# Reading a minibinder interface on a ParE-like toxin

A phenylalanine on one of the target's helices sits at the heart of this site, with lysines and an arginine nearby and a short strand alongside. The target is a ParE-like toxin domain protein from a type II toxin-antitoxin system of Bacillales. Every structure and binding outcome here is computed, not measured.

Target: MLRVDYLPPAEKYFKKLKDKQLKKKYFEAIREICSDPTVGDAKTGELAGIYSYDIYHQKTNYELAYRLTENDEGEIVVVMMAGTRENFYKELKRYMK

Starting minibinder: QEVYDLAVDAHRANETKEEALEDVADEIVDMFKDKSEDTVKDAFNDVKDEILEEGDRGLFAFATQLEFETLDELEQ

Backbone model:
Amino acid sequence: MLRVDYLPPAEKYFKKLKDKQLKKKYFEAIREICSDPTVGDAKTGELAGIYSYDIYHQKTNYELAYRLTENDEGEIVVVMMAGTRENFYKELKRYMK
Amino acid sequence: QEVYDLAVDAHRANETKEEALEDVADEIVDMFKDKSEDTVKDAFNDVKDEILEEGDRGLFAFATQLEFETLDELEQ
């Protein structure tokens, strides 16, 4: 199982998230990603190197952006951002610039 | 709950997650042996919420790793 770390946008989102069931779904997804990081959708273009994982909850599509990096001990899953689909990629592109 | 205290103590003792993670996970698994996975997830959600309120980023990542290790051991 890969290790996980969080960037500030992801931590801020989870701190503000009050829907307990959605929160469980997010961490279940992160656990699955740490077991097999290829489960998400590999992005292309300006977002190359980033994966997204879709979570459907109460008729809304929520997203999780992550990437793989390597430290001295091996590969790490870095959770970059979480949120709803509408503004998600707009904000993710801004963060990458 | 005692899971939060164990996570804080382990993190403080080592600052990183090497041997302390494995030792604390074993103890937590013992606490949850007869419980469902959903009960474990609920407990760790409460722990993670408390950590995020305090603003300790290193502890948040550690608690997440601890949750996943605990769940993996319970499945085996």
């Amino acid at each position: 199982m890969l290790r996980v770390d969080y960037l500030p946008p992801a931590e801020k989102y989870f701190k503000k998230l009050k829907d307990k069931q959605l929160k469980k779904k997010y961490f279940e997804a992160i656990r699955e990603i740490c077991s097999d990081p290829t489960v998400g959708d590999a992005k292309t273009g300006e977002l190359a190197g980033i994966y997204s994982y879709d979570i459907y909850h109460q008729k809304t599509n929520y997203e999780l952006a992550y990437r793989l990096t390597e430290n001295d001990e091996g590969e790490i899953v870095v959770v970059m951002m979480a949120g709803t689909r509408e503004n998600f990629y707009k904000e993710l592109k801004r963060y990458m610039k | 709950q005692e899971v939060y205290d164990l996570a804080v103590d382990a993190h403080r003792a080592n600052e990183t997650k090497e041997e302390a993670l494995e030792d604390v996970a074993d103890e937590i698994v013992d606490m949850f042996k007869d419980k469902s996975e959903d009960t474990v997830k609920d407990a760790f959600n409460d722990v993670k919420d408390e950590i995020l309120e305090e603003g300790d980023r290193g502890l948040f990542a550690f608690a997440t790793q601890l949750e996943f290790e605990t769940l993996d051991e319970l499945e085996q």

The 76-residue binder meets the target through its helices 3 and 4. Every change is made to the binder and compared with the working design, the best one so far.

## Helix 3 and the edges of the site

Problem: What does E37→T do on helix 3?

Solution: Computed binding goes down sharply. E37 only grazes target R31, yet with threonine the binder has no reliable pose. So faint a contact does not explain the loss, and E37 stays.

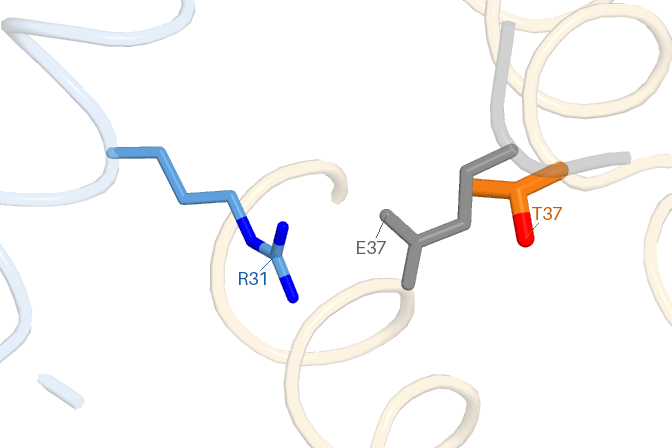
E37→T near target R31, overlaid on the earlier pose, with the old side chain gray, the new one orange and the target blue. Each close-up shows one of several predicted models, with close polar atoms joined by dashes; the discussion ignores those that don't recur across predictions.

Problem: How do Q65→H and D72→E fare together on helix 4?

Solution: The design is predicted to bind far worse and is dropped. Q65 lay against target R3 and V4, while D72 touched target M1 and formed a salt bridge with R31. No dependable pose remains, and either change could be responsible.

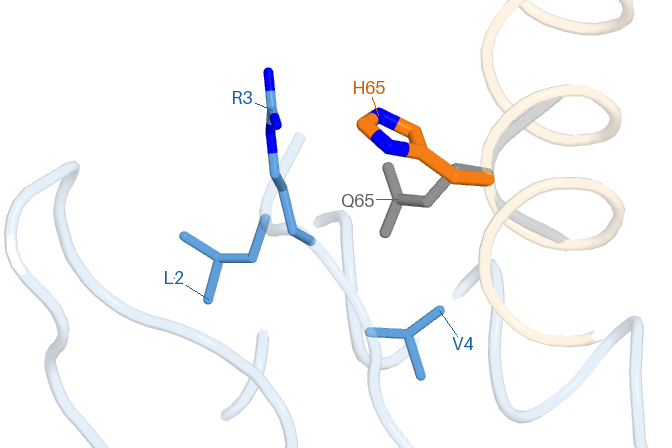
Q65→H overlaid on the earlier pose, beside target L2, R3 and V4.

Problem: What follows from D49→Y on helix 3?

Solution: Computed binding is about level, so D49 stays. Tyrosine gives up the salt bridge to target K23, but packs against F14, K23 and F27 and hydrogen-bonds to the F14 backbone. Gain and loss may cancel.

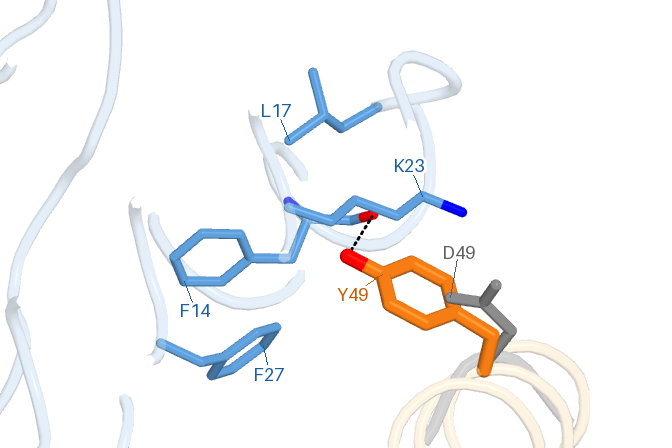
D49→Y among target F14, L17, K23 and F27.

Problem: What happens with N45→I on helix 3 and E69→D on helix 4?

Solution: Computed binding goes up, and this becomes the working design. Asparagine only brushed the target, whereas isoleucine settles against target K23, K24 and F27. Position 69 makes no lasting contact in either form. A nonpolar group plausibly suits the ring and the lysines' carbon stems, though neither change is tested alone.

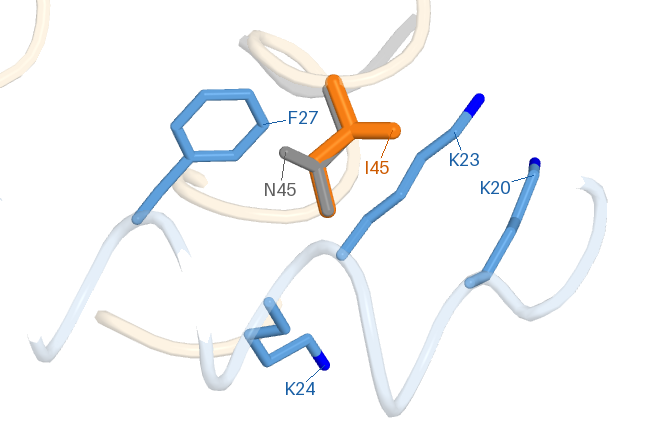
N45→I beside target K20, K23, K24 and F27.

## The aromatic patch and its charged border

Problem: What comes of H11→Y on helix 1 with F60→L and F68→I on helix 4?

Solution: Predicted binding hardly moves, and the changes are not kept. Position 11 stays off the interface. L60 retains target Y6 but loses F14 and F27, while I68 holds target M1 and R31 and trades I30 for C34. Smaller nonpolar side chains appear tolerable in this combination.

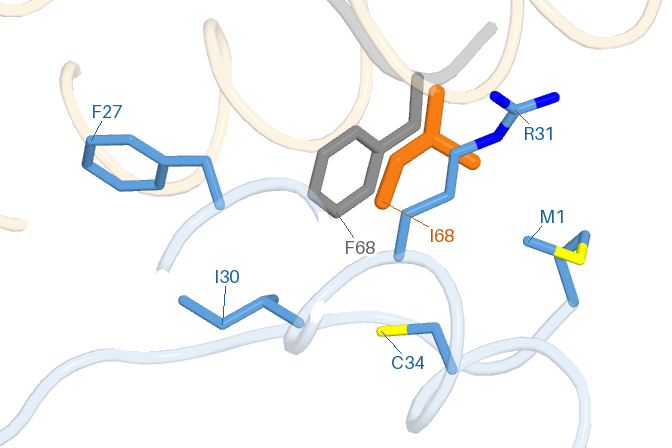
F68→I with target M1, F27, I30, R31 and C34.

Problem: How does helix 3 respond to D38→A, K41→R and E53→L?

Solution: The design is predicted to bind much worse and is discarded. A38 loses the salt bridge to target K24. R41 still pairs with target E28 but no longer lies against K24, and position 53 skims target K15 as before. Leaving K24 less well held is a likely cause.

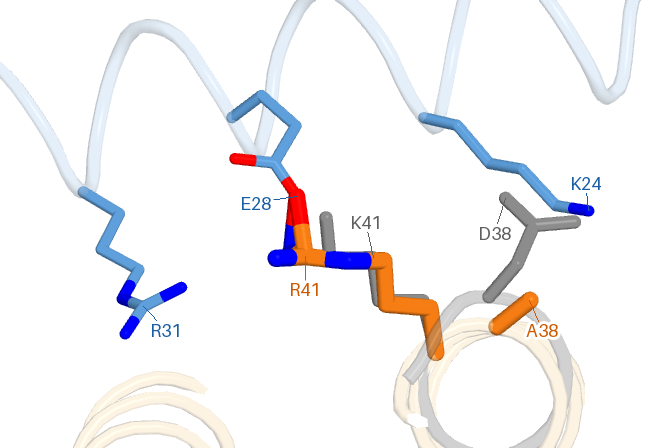
K41→R and D38→A near target K24, E28 and R31.

Problem: What is the effect of R57→Y, T64→I and F68→W on helix 4?

Solution: Computed binding goes down steeply, with no trustworthy pose, so none is kept. Tyrosine cannot replace R57's salt bridge to target E11, and isoleucine lacks the hydroxyl for T64's hydrogen bond to target Y6. Tryptophan may crowd the space F68 fills beside target I30 and R31. These effects cannot be separated.

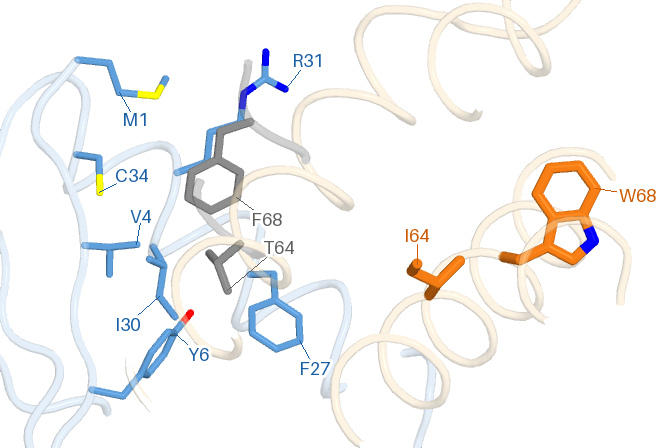
F68→W and T64→I overlaid on the earlier pose, with target V4, Y6, F27, I30, R31 and C34.

Problem: What about K48→L and E53→N on helix 3 with T64→V on helix 4?

Solution: This design is predicted to bind far worse, lacks a reliable pose and is set aside. K48 rested on target F27, and E53 scarcely reached target K15. Valine matches threonine's shape but cannot hydrogen-bond to target Y6. Both designs lacking that hydroxyl lose their pose, which suggests it matters, though each carries other changes.

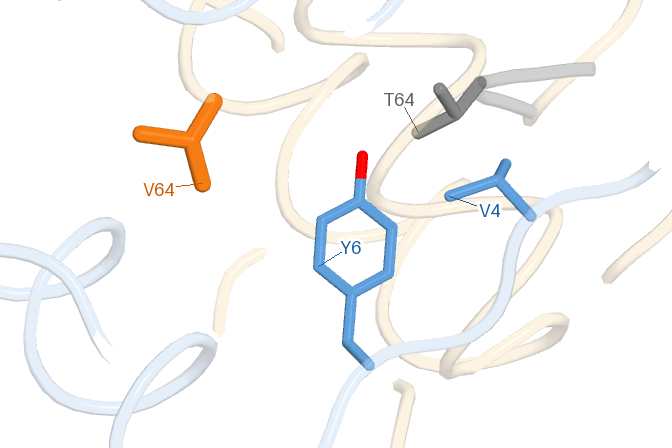
T64→V overlaid on the earlier pose, beside target V4 and Y6.

Problem: What results from M31→Q on helix 2, K48→F on helix 3 and Q65→N on helix 4?

Solution: The design is predicted to bind better, and all three carry forward. Binder position 31 stays clear of the target. F48 meets target F27 as lysine did, now ring against ring. N65 preserves the packing on target R3 and the hydrogen bond to the V4 backbone. Binder D69 gains a salt bridge to R3, and binder T64 shifts its packing from V4 to F27. Credit belongs to the set.

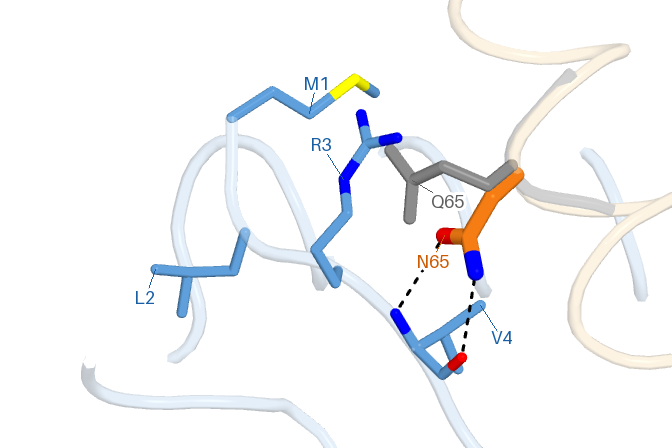
Q65→N beside target M1, L2, R3 and V4.

## Around target R31

Problem: Where do K41→I on helix 3 and F68→S on helix 4 lead?

Solution: Computed binding goes down, so both are dropped. I41 touches target K24 but cannot pair with E28. Small, polar S68 keeps target R31 and loses M1 and I30. R31 also exchanges its salt bridges with binder D72 and E75 for one with E67. Lost charge pairing and lost packing may both contribute.

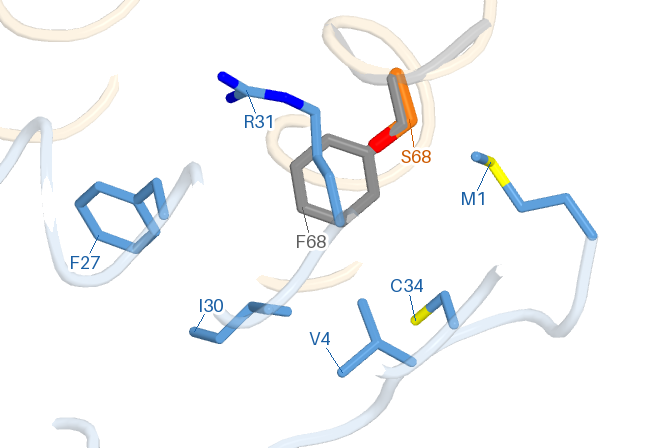
F68→S with target M1, V4, F27, I30, R31 and C34.

Problem: What does D72→S do alone on helix 4?

Solution: The design is predicted to bind better and becomes the working design. A hydrogen bond to target R31 replaces the salt bridge, and binder D42 gains a backbone hydrogen bond with target K20. Since binder E75 already offers R31 a negative charge, a small neutral partner may fit better than another acid.

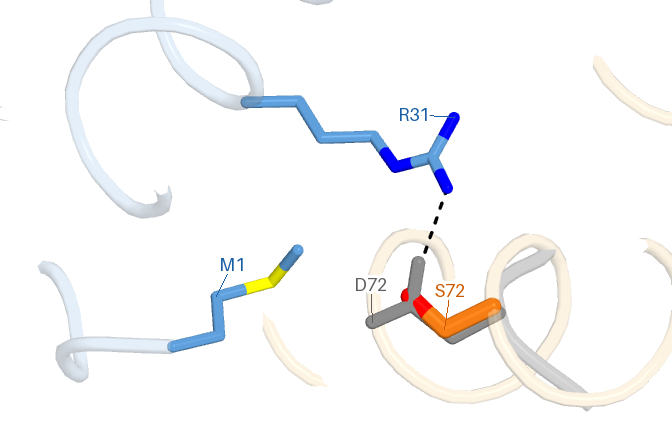
D72→S near target M1 and R31.

## The contact helices and their surroundings

Problem: How do K41→Y and I45→D on helix 3 fare with N65→Q on helix 4?

Solution: Computed binding goes down a long way, and none is adopted. Y41 adds packing on target F27 but forfeits the E28 salt bridge. D45 pairs with target K23 at the cost of isoleucine's packing on K20, K23, K24 and F27. Q65 keeps the backbone bond to target V4 but leaves R3. Binder D42 and D46 also release target K20. One new charge pair seems poor compensation.

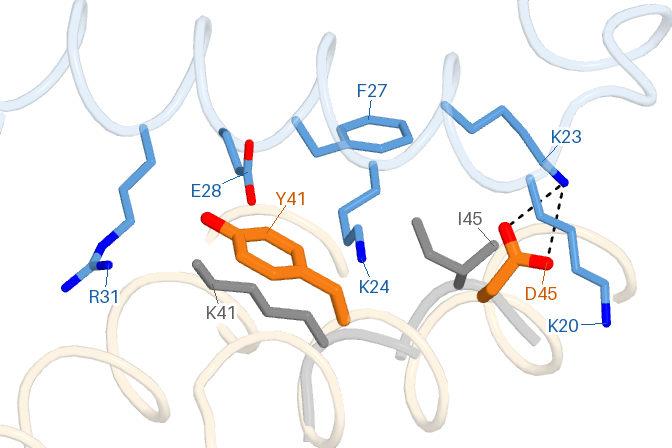
K41→Y and I45→D among target K20, K23, K24, F27, E28 and R31.

Problem: What happens with E67→M on helix 4?

Solution: The design is predicted to bind worse, so E67 stays. Methionine packs on target F27, which glutamate hardly reached. However, binder T64 loses F27, and binder R57 loses its packing on target E11 and its bond to the Y6 backbone. The new contact may disturb how the helix sits.

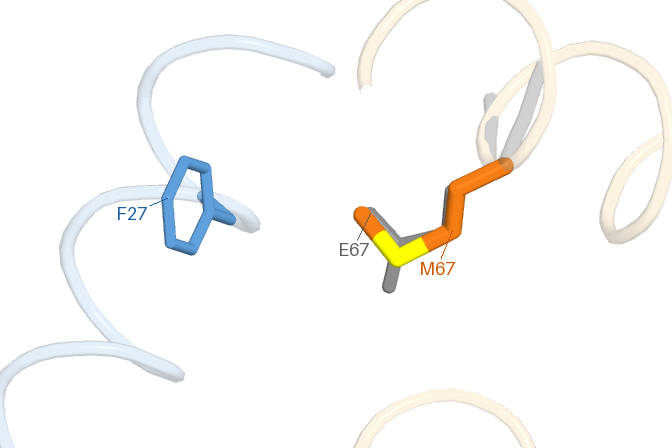
E67→M beside target F27.

Problem: What does D56→N do in the loop before helix 4?

Solution: Computed binding is essentially unchanged, and D56 stays. Both side chains only skim target E11, so the charge here probably matters little.

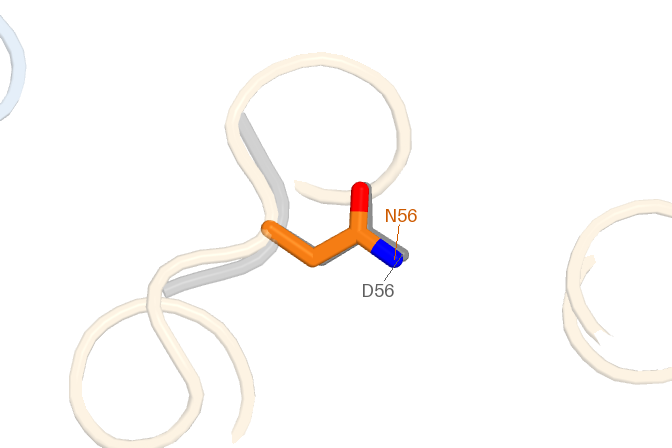
D56→N, with no target residue close enough to draw.

Problem: What follows from R12→Y on helix 1, E22→R on helix 2 and F68→I on helix 4?

Solution: The design is predicted to bind far worse and is not kept. Positions 12 and 22 make no lasting target contact. I68 keeps target R31 and C34 and gains M1, but loses F27 and I30. Binder D42 and R57 also lose their backbone hydrogen bonds with the target. The distant changes may contribute in ways the contacts do not show.

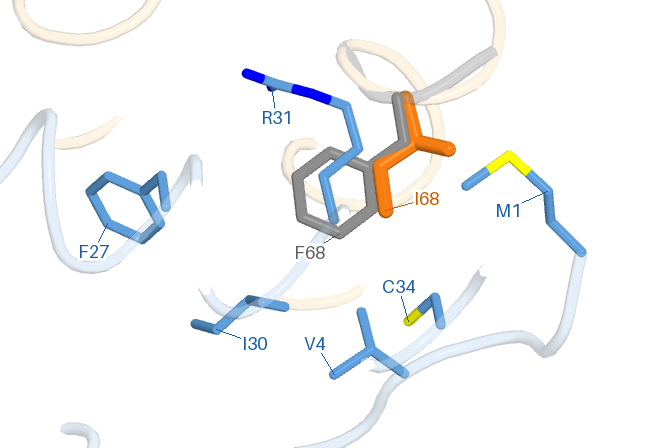
F68→I near target M1, V4, F27, I30, R31 and C34.

Problem: What comes of D5→E on helix 1 with F68→I on helix 4?

Solution: Computed binding goes down, and the working design stands. Binder position 5 stays off the interface. I68 touches only target R31, losing F27, I30 and C34, and binder S72 loses its bond to R31. Isoleucine was tolerated earlier, so the ring may matter more now that it reaches F27.

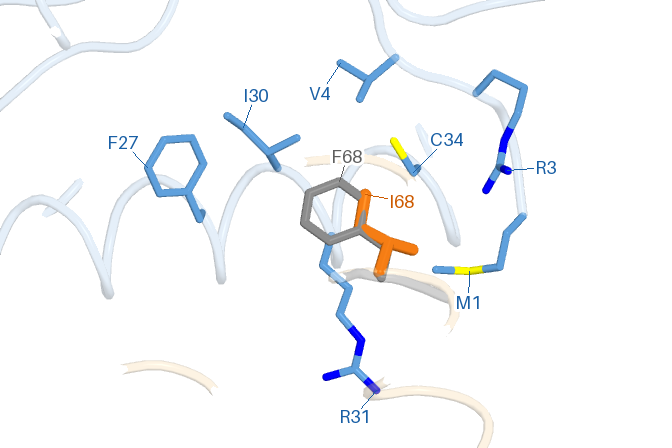
F68→I with target M1, R3, V4, F27, I30, R31 and C34.

## What the target wants

The best design carries M31→Q, N45→I, K48→F, Q65→N, E69→D and D72→S. It has a confidently modelled interface and is predicted to bind far better than the start.

Final sequence: QEVYDLAVDAHRANETKEEALEDVADEIVDQFKDKSEDTVKDAFIDVFDEILEEGDRGLFAFATNLEFDTLSELEQ

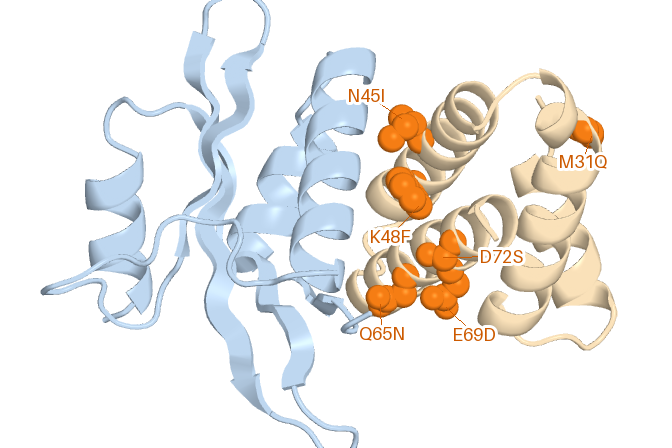
The final complex, with the target pale blue, the binder pale orange and side chains that differ from the start as orange spheres.

The predictions favor nonpolar cover for target F27 and its neighbors, supplied by binder I45, F48, L52, F60 and F68. Along the target's strand, they favor a hydroxyl at binder position 64 for Y6 and an amide at 65 for the V4 backbone.

Complementary charges form the rim. Binder D38, D42, D46 and D49 face target K20, K23 and K24. Binder K41 pairs with target E28, R57 with E11, and D69 with R3. Target R31 is best served by binder E75 together with a neutral serine at 72.

The predictions argue against threonine at binder position 37 and methionine at 67. Less certainly, because these changes came in groups, they also argue against an acid at 45, removing the hydroxyl at 64, replacing K41, or shrinking F68 in the final interface.